# Mutating a nanobody against a carrier domain-containing protein

The target was a carrier domain-containing protein from Gammaproteobacteria.

Target sequence: MKNNEQMLGALLHEVQIMLNEPDVRKDDNFIELGGNSIMAMHIVETLKARDGILVNLAQLLGTRISHVELMRVDDGSGEQK

Starting nanobody, numbered sequentially along the chain: EVQLVESGGGVVQPGGSLRLSCAASGFTFSDNPMYWYRQAAGIERELIASIFDDGIKTYVDSVKGRFTISRDNSENTMYLQMNSLRAEDTGLYYCAKLRDDKRRPYRGSRRFPYWGQGTLVTVSS

The two are predicted to dock like this:
């Protein structure tokens, strides 16, 4: 779905900025690129606060970026509970 | 001999639009991610948008919703459609390419993109 691609693009951008590396692809692993858990927490918080995107932190640390679950905050489902 | 030539810059009032082009040669364009950077006076070049060979796009937050990156692989050309321009968008706009032979390695390896000469965008009333 196009919505998932937009959220993936936002995640990829935050990784590009955090690592100062423009060549970040969907099949990369964040830790393998030189990321760490402190950086990942900042990315997750930025995407939630600025873009309304929920990012699975454990998956960002452990899987390919394209496999990280992404969801919209406050999409009418009551997920703020 | 990688060559990148930007065009389409100019003077525009706030709220206006411009479309930038980046003509590329000397490499297999369709296999490469392409990037737009901009540089305001006194500031380092900043990445503002990327487009990958699979069509995924990234944008810095300050341009999201206003700028659209695109590419035409048959014309070896990348574009940046810039709408709702603001004074802070003023600067030199560069297209950029990374080295062909290293796509994902080793974070400690510095990979400097190839740059064009830049095209000037001025947003003023």
């Amino acid at each position: 779905m196009k919505n998932n691609e937009q959220m993936l693009g936002a995640l990829l951008h935050e990784v590009q900025i955090m690592l100062n590396e423009p060549d970040v692809r969907k099949d990369d692993n964040f830790i393998e690129l030189g990321g760490n858990s402190i950086m990942a927490m900042h990315i997750v918080e930025t995407l939630k606060a600025r873009d309304g995107i929920l990012v699975n932190l454990a998956q960002l640390l452990g899987t390919r970026i394209s496999h990280v679950e992404l969801m919209r905050v406050d999409d009418g489902s009551g997920e703020q509970k | 001999e990688v060559q990148l030539v930007e065009s389409g810059g100019g003077v525009v009032q706030p709220g206006g639009s411009l479309r930038l082009s980046c003509a590329a040669s000397g490499f297999t364009f369709s296999d490469n991610p392409m990037y737009w950077y901009r540089q305001a006076a006194g500031i380092e070049r900043e990445l503002i948008a990327s487009i990958f060979d699979d069509g995924i796009k990234t944008y810095v937050d300050s341009v999201k919703g206003r700028f659209t990156i695109s590419r035409d692989n048959s014309e070896n050309t990348m574009y940046l459609q810039m709408n709702s321009l603001r004074a802070e968008d003023t600067g030199l706009y560069y297209c950029a390419k990374l080295r062909d032979d290293k796509r994902r390695p080793y974070r400690g390896s510095r990979r400097f993109p190839y740059w064009g000469q830049g095209t000037l965008v001025t947003v003023s009333s």

Every structure and effect on binding described here was computed, not measured.

Step 1. Y35K, in the nanobody's CDR1, was strongly disfavored by the calculation. Tyr35 had rested against the target's Pro22 and hydrogen-bonded to its backbone, whereas the lysine variant had no reliable predicted placement. Aromatic rings pack well against proline, and a flexible, charged chain was probably a poor substitute.

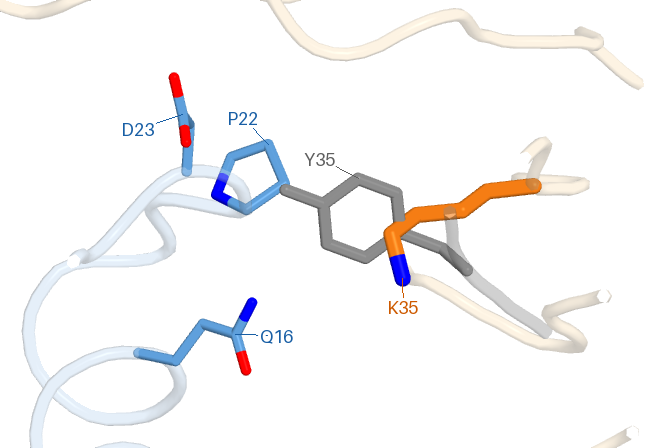
Y35K, with the old side chain in gray, the new one in orange, and target residues Gln16, Pro22 and Asp23 in blue. Throughout, dashed lines are the polar contacts of just the one model drawn; the discussion ignores those that don't recur across predictions.

Step 2. Y35L, at the same position, was also heavily disfavored, and no convincing complex emerged. Leucine is hydrophobic but lacks the ring and hydroxyl that tyrosine offered the target's Pro22, which suggested that a nonpolar side chain alone was not enough.

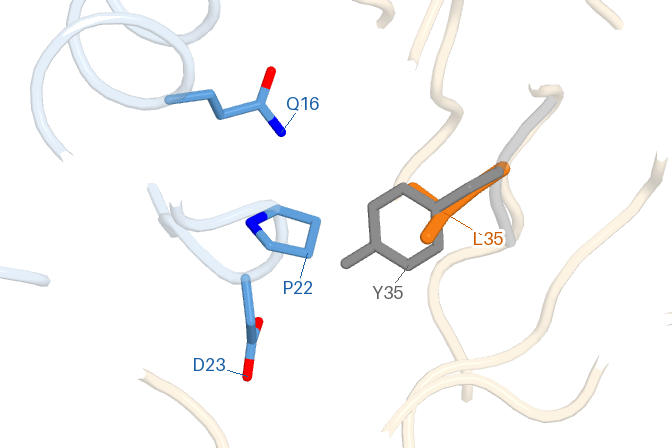
Y35L beside target residues Gln16, Pro22 and Asp23.

Step 3. P113L, in CDR3, was strongly favored by the calculation. The nanobody's proline had made no consistent contact with the target, but Leu113 reached Pro22, the residue Tyr35 already touched. The longer side chain plausibly buried more of that nonpolar ring. P113L became part of the parent sequence, the running best on which each new step was built.

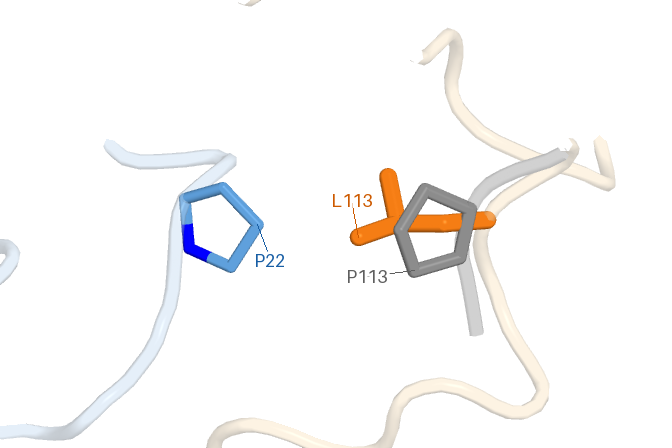
P113L beside the target's Pro22.

Step 4. I56F/R103Y, spanning CDR2 and CDR3, was disfavored relative to the new parent sequence. Ile56 had touched the target's Glu5 and Lys26; phenylalanine kept Lys26 and traded Glu5 for the helix residues Leu8, Gly9 and Leu12. Arg103 had formed salt bridges with the target's Asp23 and Asp28, while tyrosine found no lasting partner. Elsewhere, the nanobody's Arg104 gained contact with target Arg25, and its Thr58 lost contact with target Gly9. Giving up the salt bridges was a plausible cost, but neither mutation was tested alone, and both were dropped.

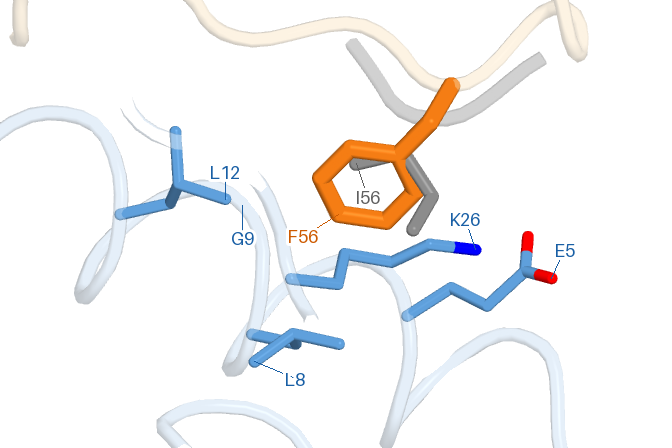
I56F among target residues Glu5, Leu8, Gly9, Leu12 and Lys26.

Step 5. S50H, in CDR2, was disfavored by a wide margin. Ser50 had hydrogen-bonded to Gln16 on a target helix, and with histidine the nanobody could not be placed with confidence. Histidine can form hydrogen bonds too, so its bulk was the likelier problem.

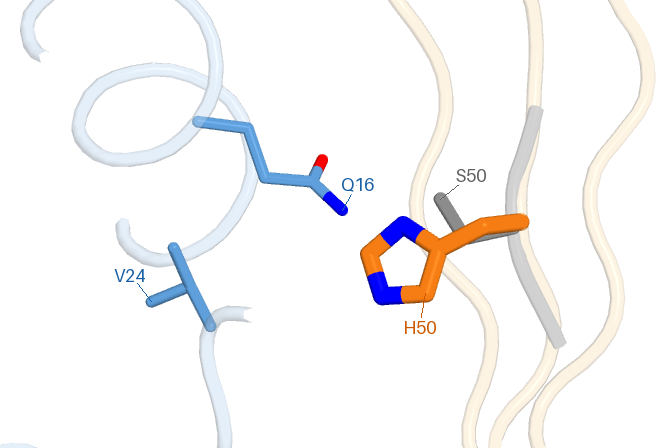
S50H laid onto the earlier design's pose, with target residues Gln16 and Val24.

Step 6. With F52M, also in CDR2, the design was strongly disfavored. Phe52 had lain against Val24 and Arg25 in a target loop, while the methionine variant gave no dependable binding geometry. A flexible chain may have been unable to replace the broad, rigid face of the ring.

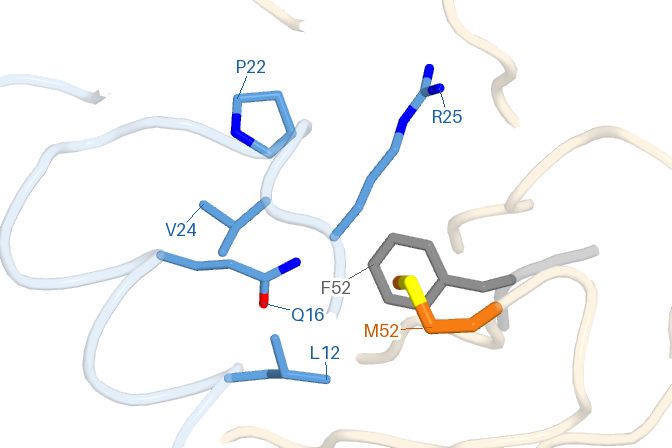
F52M with target residues Leu12, Gln16, Pro22, Val24 and Arg25.

Step 7. The CDR3 mutation D101S was favored by the calculation and joined P113L in the parent sequence. Neither aspartate nor serine touched the target consistently at this step, so the contacts did not explain the gain. Removing a negative charge may have suited a loop that faced the target's acidic Asp23 and Asp28.

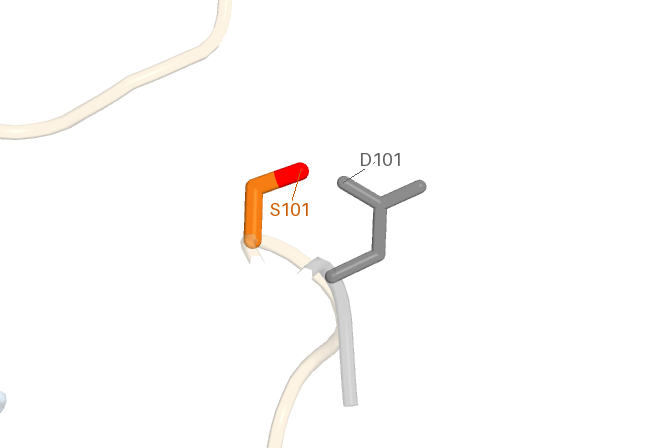
D101S, with no target residue close enough to be drawn.

Step 8. D54W, in CDR2, was sharply disfavored. Asp54 had formed a salt bridge with the target's Lys26, and the tryptophan variant yielded no trustworthy model of the complex. The lost charge pair, the much larger side chain or both could have been responsible.

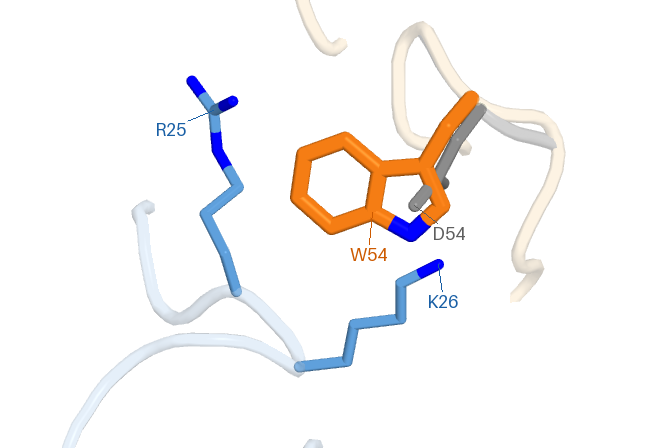
D54W laid onto the earlier design's pose, with target residues Arg25 and Lys26.

Step 9. Back in CDR1, Y35I was strongly disfavored by the calculation, leaving the nanobody's position on the target uncertain. Like leucine, isoleucine could not reproduce tyrosine's hydrogen bond to the backbone of target Pro22, and its branched shape probably fitted the proline less well than a flat ring.

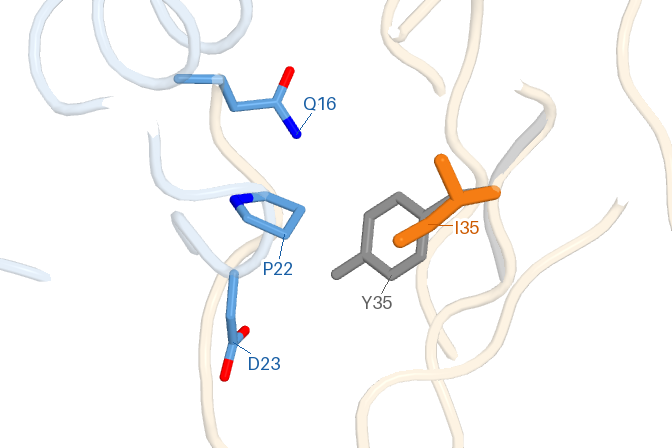
Y35I overlaid on the earlier design's pose, near target residues Gln16, Pro22 and Asp23.

Step 10. Y35R/R104L, pairing CDR1 with CDR3, was heavily disfavored and produced no reliable complex. It removed both the tyrosine that held the target's Pro22 and the arginine that, in this parent sequence, formed a salt bridge with the target's Glu21. Earlier results made the tyrosine a likely cause, though this step could not separate the two.

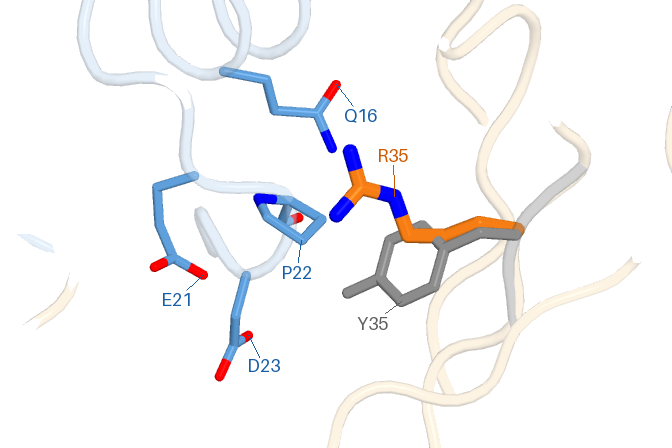
Y35R laid onto the earlier design's pose, with target residues Gln16, Glu21, Pro22 and Asp23.

Step 11. In CDR2, T58N was disfavored by a large margin. Thr58 had nestled against Gly9, Leu12, His13 and Gln16 on the target helix while hydrogen-bonding to Gln16. With asparagine, no clear binding arrangement was predicted. Threonine's compact pairing of a methyl and a hydroxyl probably served both packing and bonding in a way the longer amide could not.

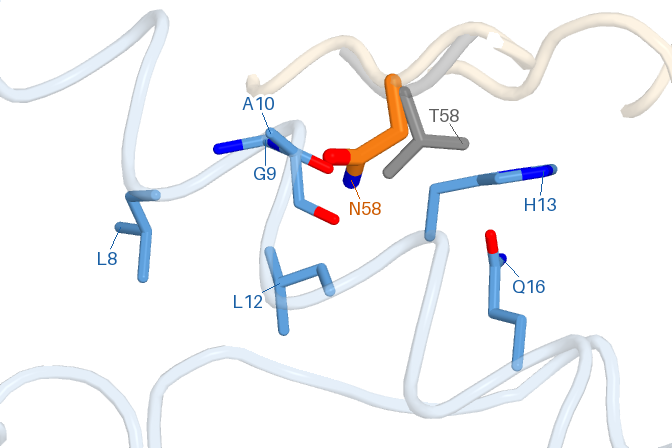
T58N overlaid on the earlier design's pose, with target residues Leu8, Gly9, Ala10, Leu12, His13 and Gln16.

Step 12. K102S/F112A, both in CDR3, was favored by the calculation, and the pair entered the parent sequence. Neither position had a persistent target contact before or after, but the nanobody's Arg111 gained a backbone hydrogen bond to the target's Glu21. The smaller side chains may have let the loop settle differently, although neither mutation could be credited individually.

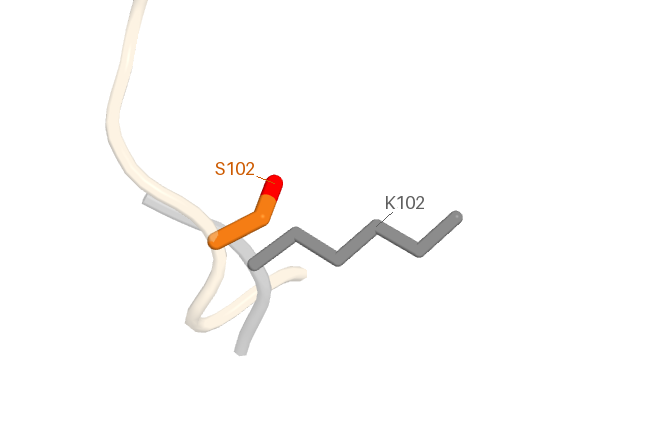
K102S, with no target residue near enough to be shown.

Step 13. Y35R, this time on its own, was strongly disfavored. The nanobody again lacked a credible placement, even with its Arg104 intact. Arginine has a flat end group that donates hydrogen bonds, yet it apparently could not stand in for tyrosine against the ring and backbone of the target's Pro22.

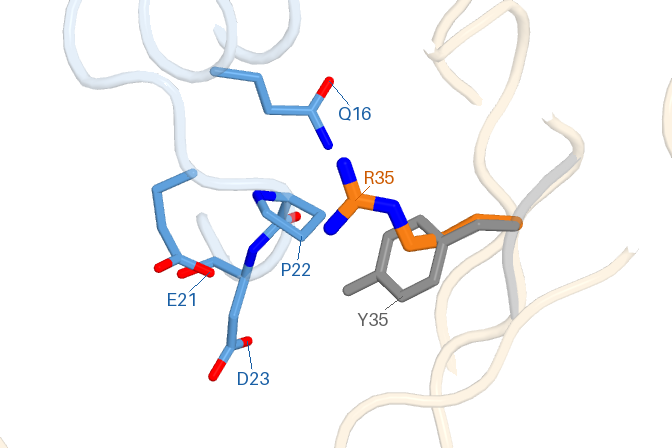
Y35R superimposed on the earlier design's pose, beside target residues Gln16, Glu21, Pro22 and Asp23.

Step 14. S50T, in CDR2, was neither clearly favored nor disfavored, so the parent sequence kept serine. Threonine preserved the hydrogen bond to the target's Gln16. Taken with the histidine result, this suggested that the site suited a small hydroxyl-bearing residue, with room for an extra methyl group but not for a ring.

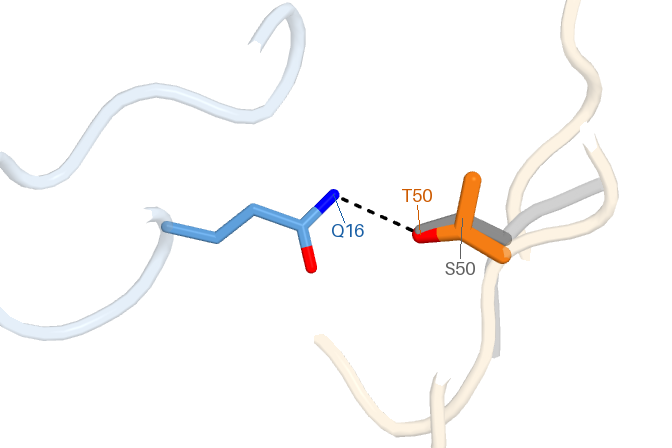
S50T beside the target's Gln16.

Step 15. F52L, nearby in CDR2, was disfavored by the calculation. Where phenylalanine had pressed against the target's Val24 and Arg25, leucine only grazed those residues and Leu12. A new salt bridge between the nanobody's Arg107 and the target's Asp23 evidently did not compensate. The setback was milder than with methionine, but both pointed to a preference for the aromatic ring.

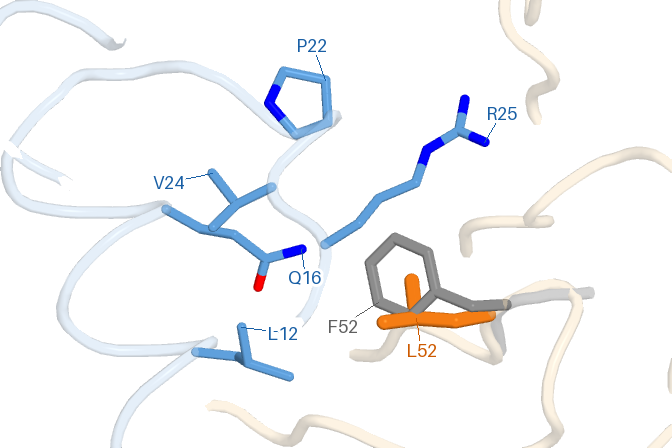
F52L with target residues Leu12, Gln16, Pro22, Val24 and Arg25.

Step 16. T58H, in CDR2, was heavily disfavored. Threonine had fitted against the target's Gly9, Leu12 and His13 and hydrogen-bonded to Gln16, whereas the histidine variant could not be positioned reliably. As with asparagine, a larger polar side chain seemed ill suited to such a close approach to the helix.

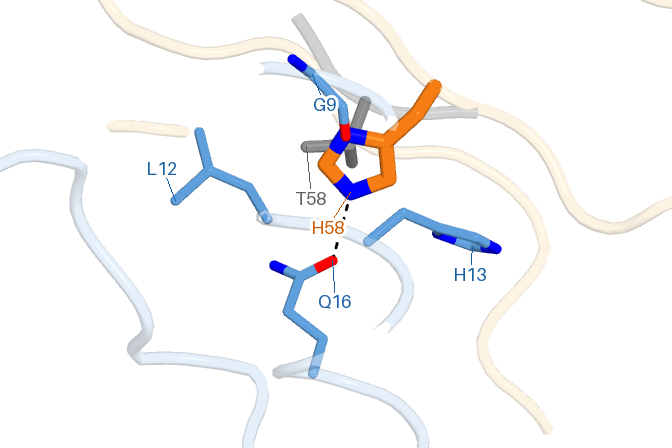
T58H laid onto the earlier design's pose, with target residues Gly9, Leu12, His13 and Gln16.

The best design overall was the one from step 12, carrying D101S/K102S/F112A/P113L, all in CDR3. It was strongly favored over the start, and its interface was predicted with confidence. In that final model, Ser101 also made a backbone hydrogen bond to the target's Arg25, a contact not evident when the serine was introduced.

Final sequence: EVQLVESGGGVVQPGGSLRLSCAASGFTFSDNPMYWYRQAAGIERELIASIFDDGIKTYVDSVKGRFTISRDNSENTMYLQMNSLRAEDTGLYYCAKLRDSSRRPYRGSRRALYWGQGTLVTVSS

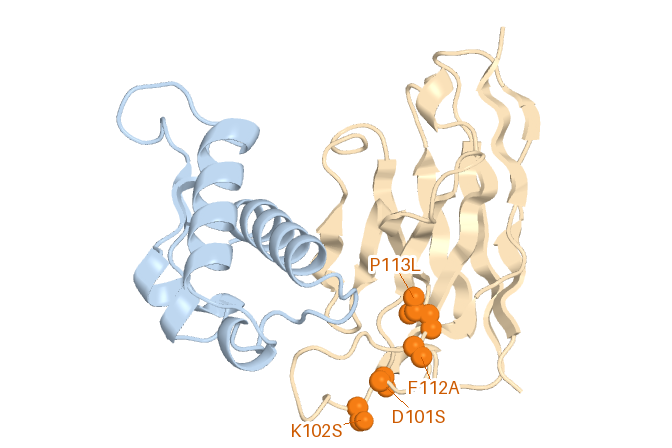
The whole final complex, with the target in pale blue, the nanobody in pale orange and the side chains that differ from the start as orange spheres.

For a binder to this site, the predictions favored close packing around the target loop from Pro22 to Arg25. On the nanobody, that meant tyrosine at 35 to cover Pro22 and bond to its backbone, leucine at 113 for further nonpolar contact with the same proline, and phenylalanine at 52 against Val24 and Arg25. Facing the target helix, they favored small hydroxyl-bearing residues that could bond to Gln16: serine or threonine at 50, and threonine at 58.

Complementary charges surrounded this core in the favored design. The nanobody's Asp54 paired with target Lys26, Arg103 with target Asp23 and Asp28, and Arg111 with target Asp23. Framework residues Asp61 and Lys64 paired with target Arg50 and Asp51, although they, like Arg111, were never mutated.

The predictions argued against aliphatic or positively charged residues at 35, nonaromatic replacements at 52, bulky residues at 50 or 58, and exchanging the charged residue at 54, and possibly 103, for an aromatic one. The predicted gains came from keeping the established contacts and changing CDR3 positions that had not yet engaged the target.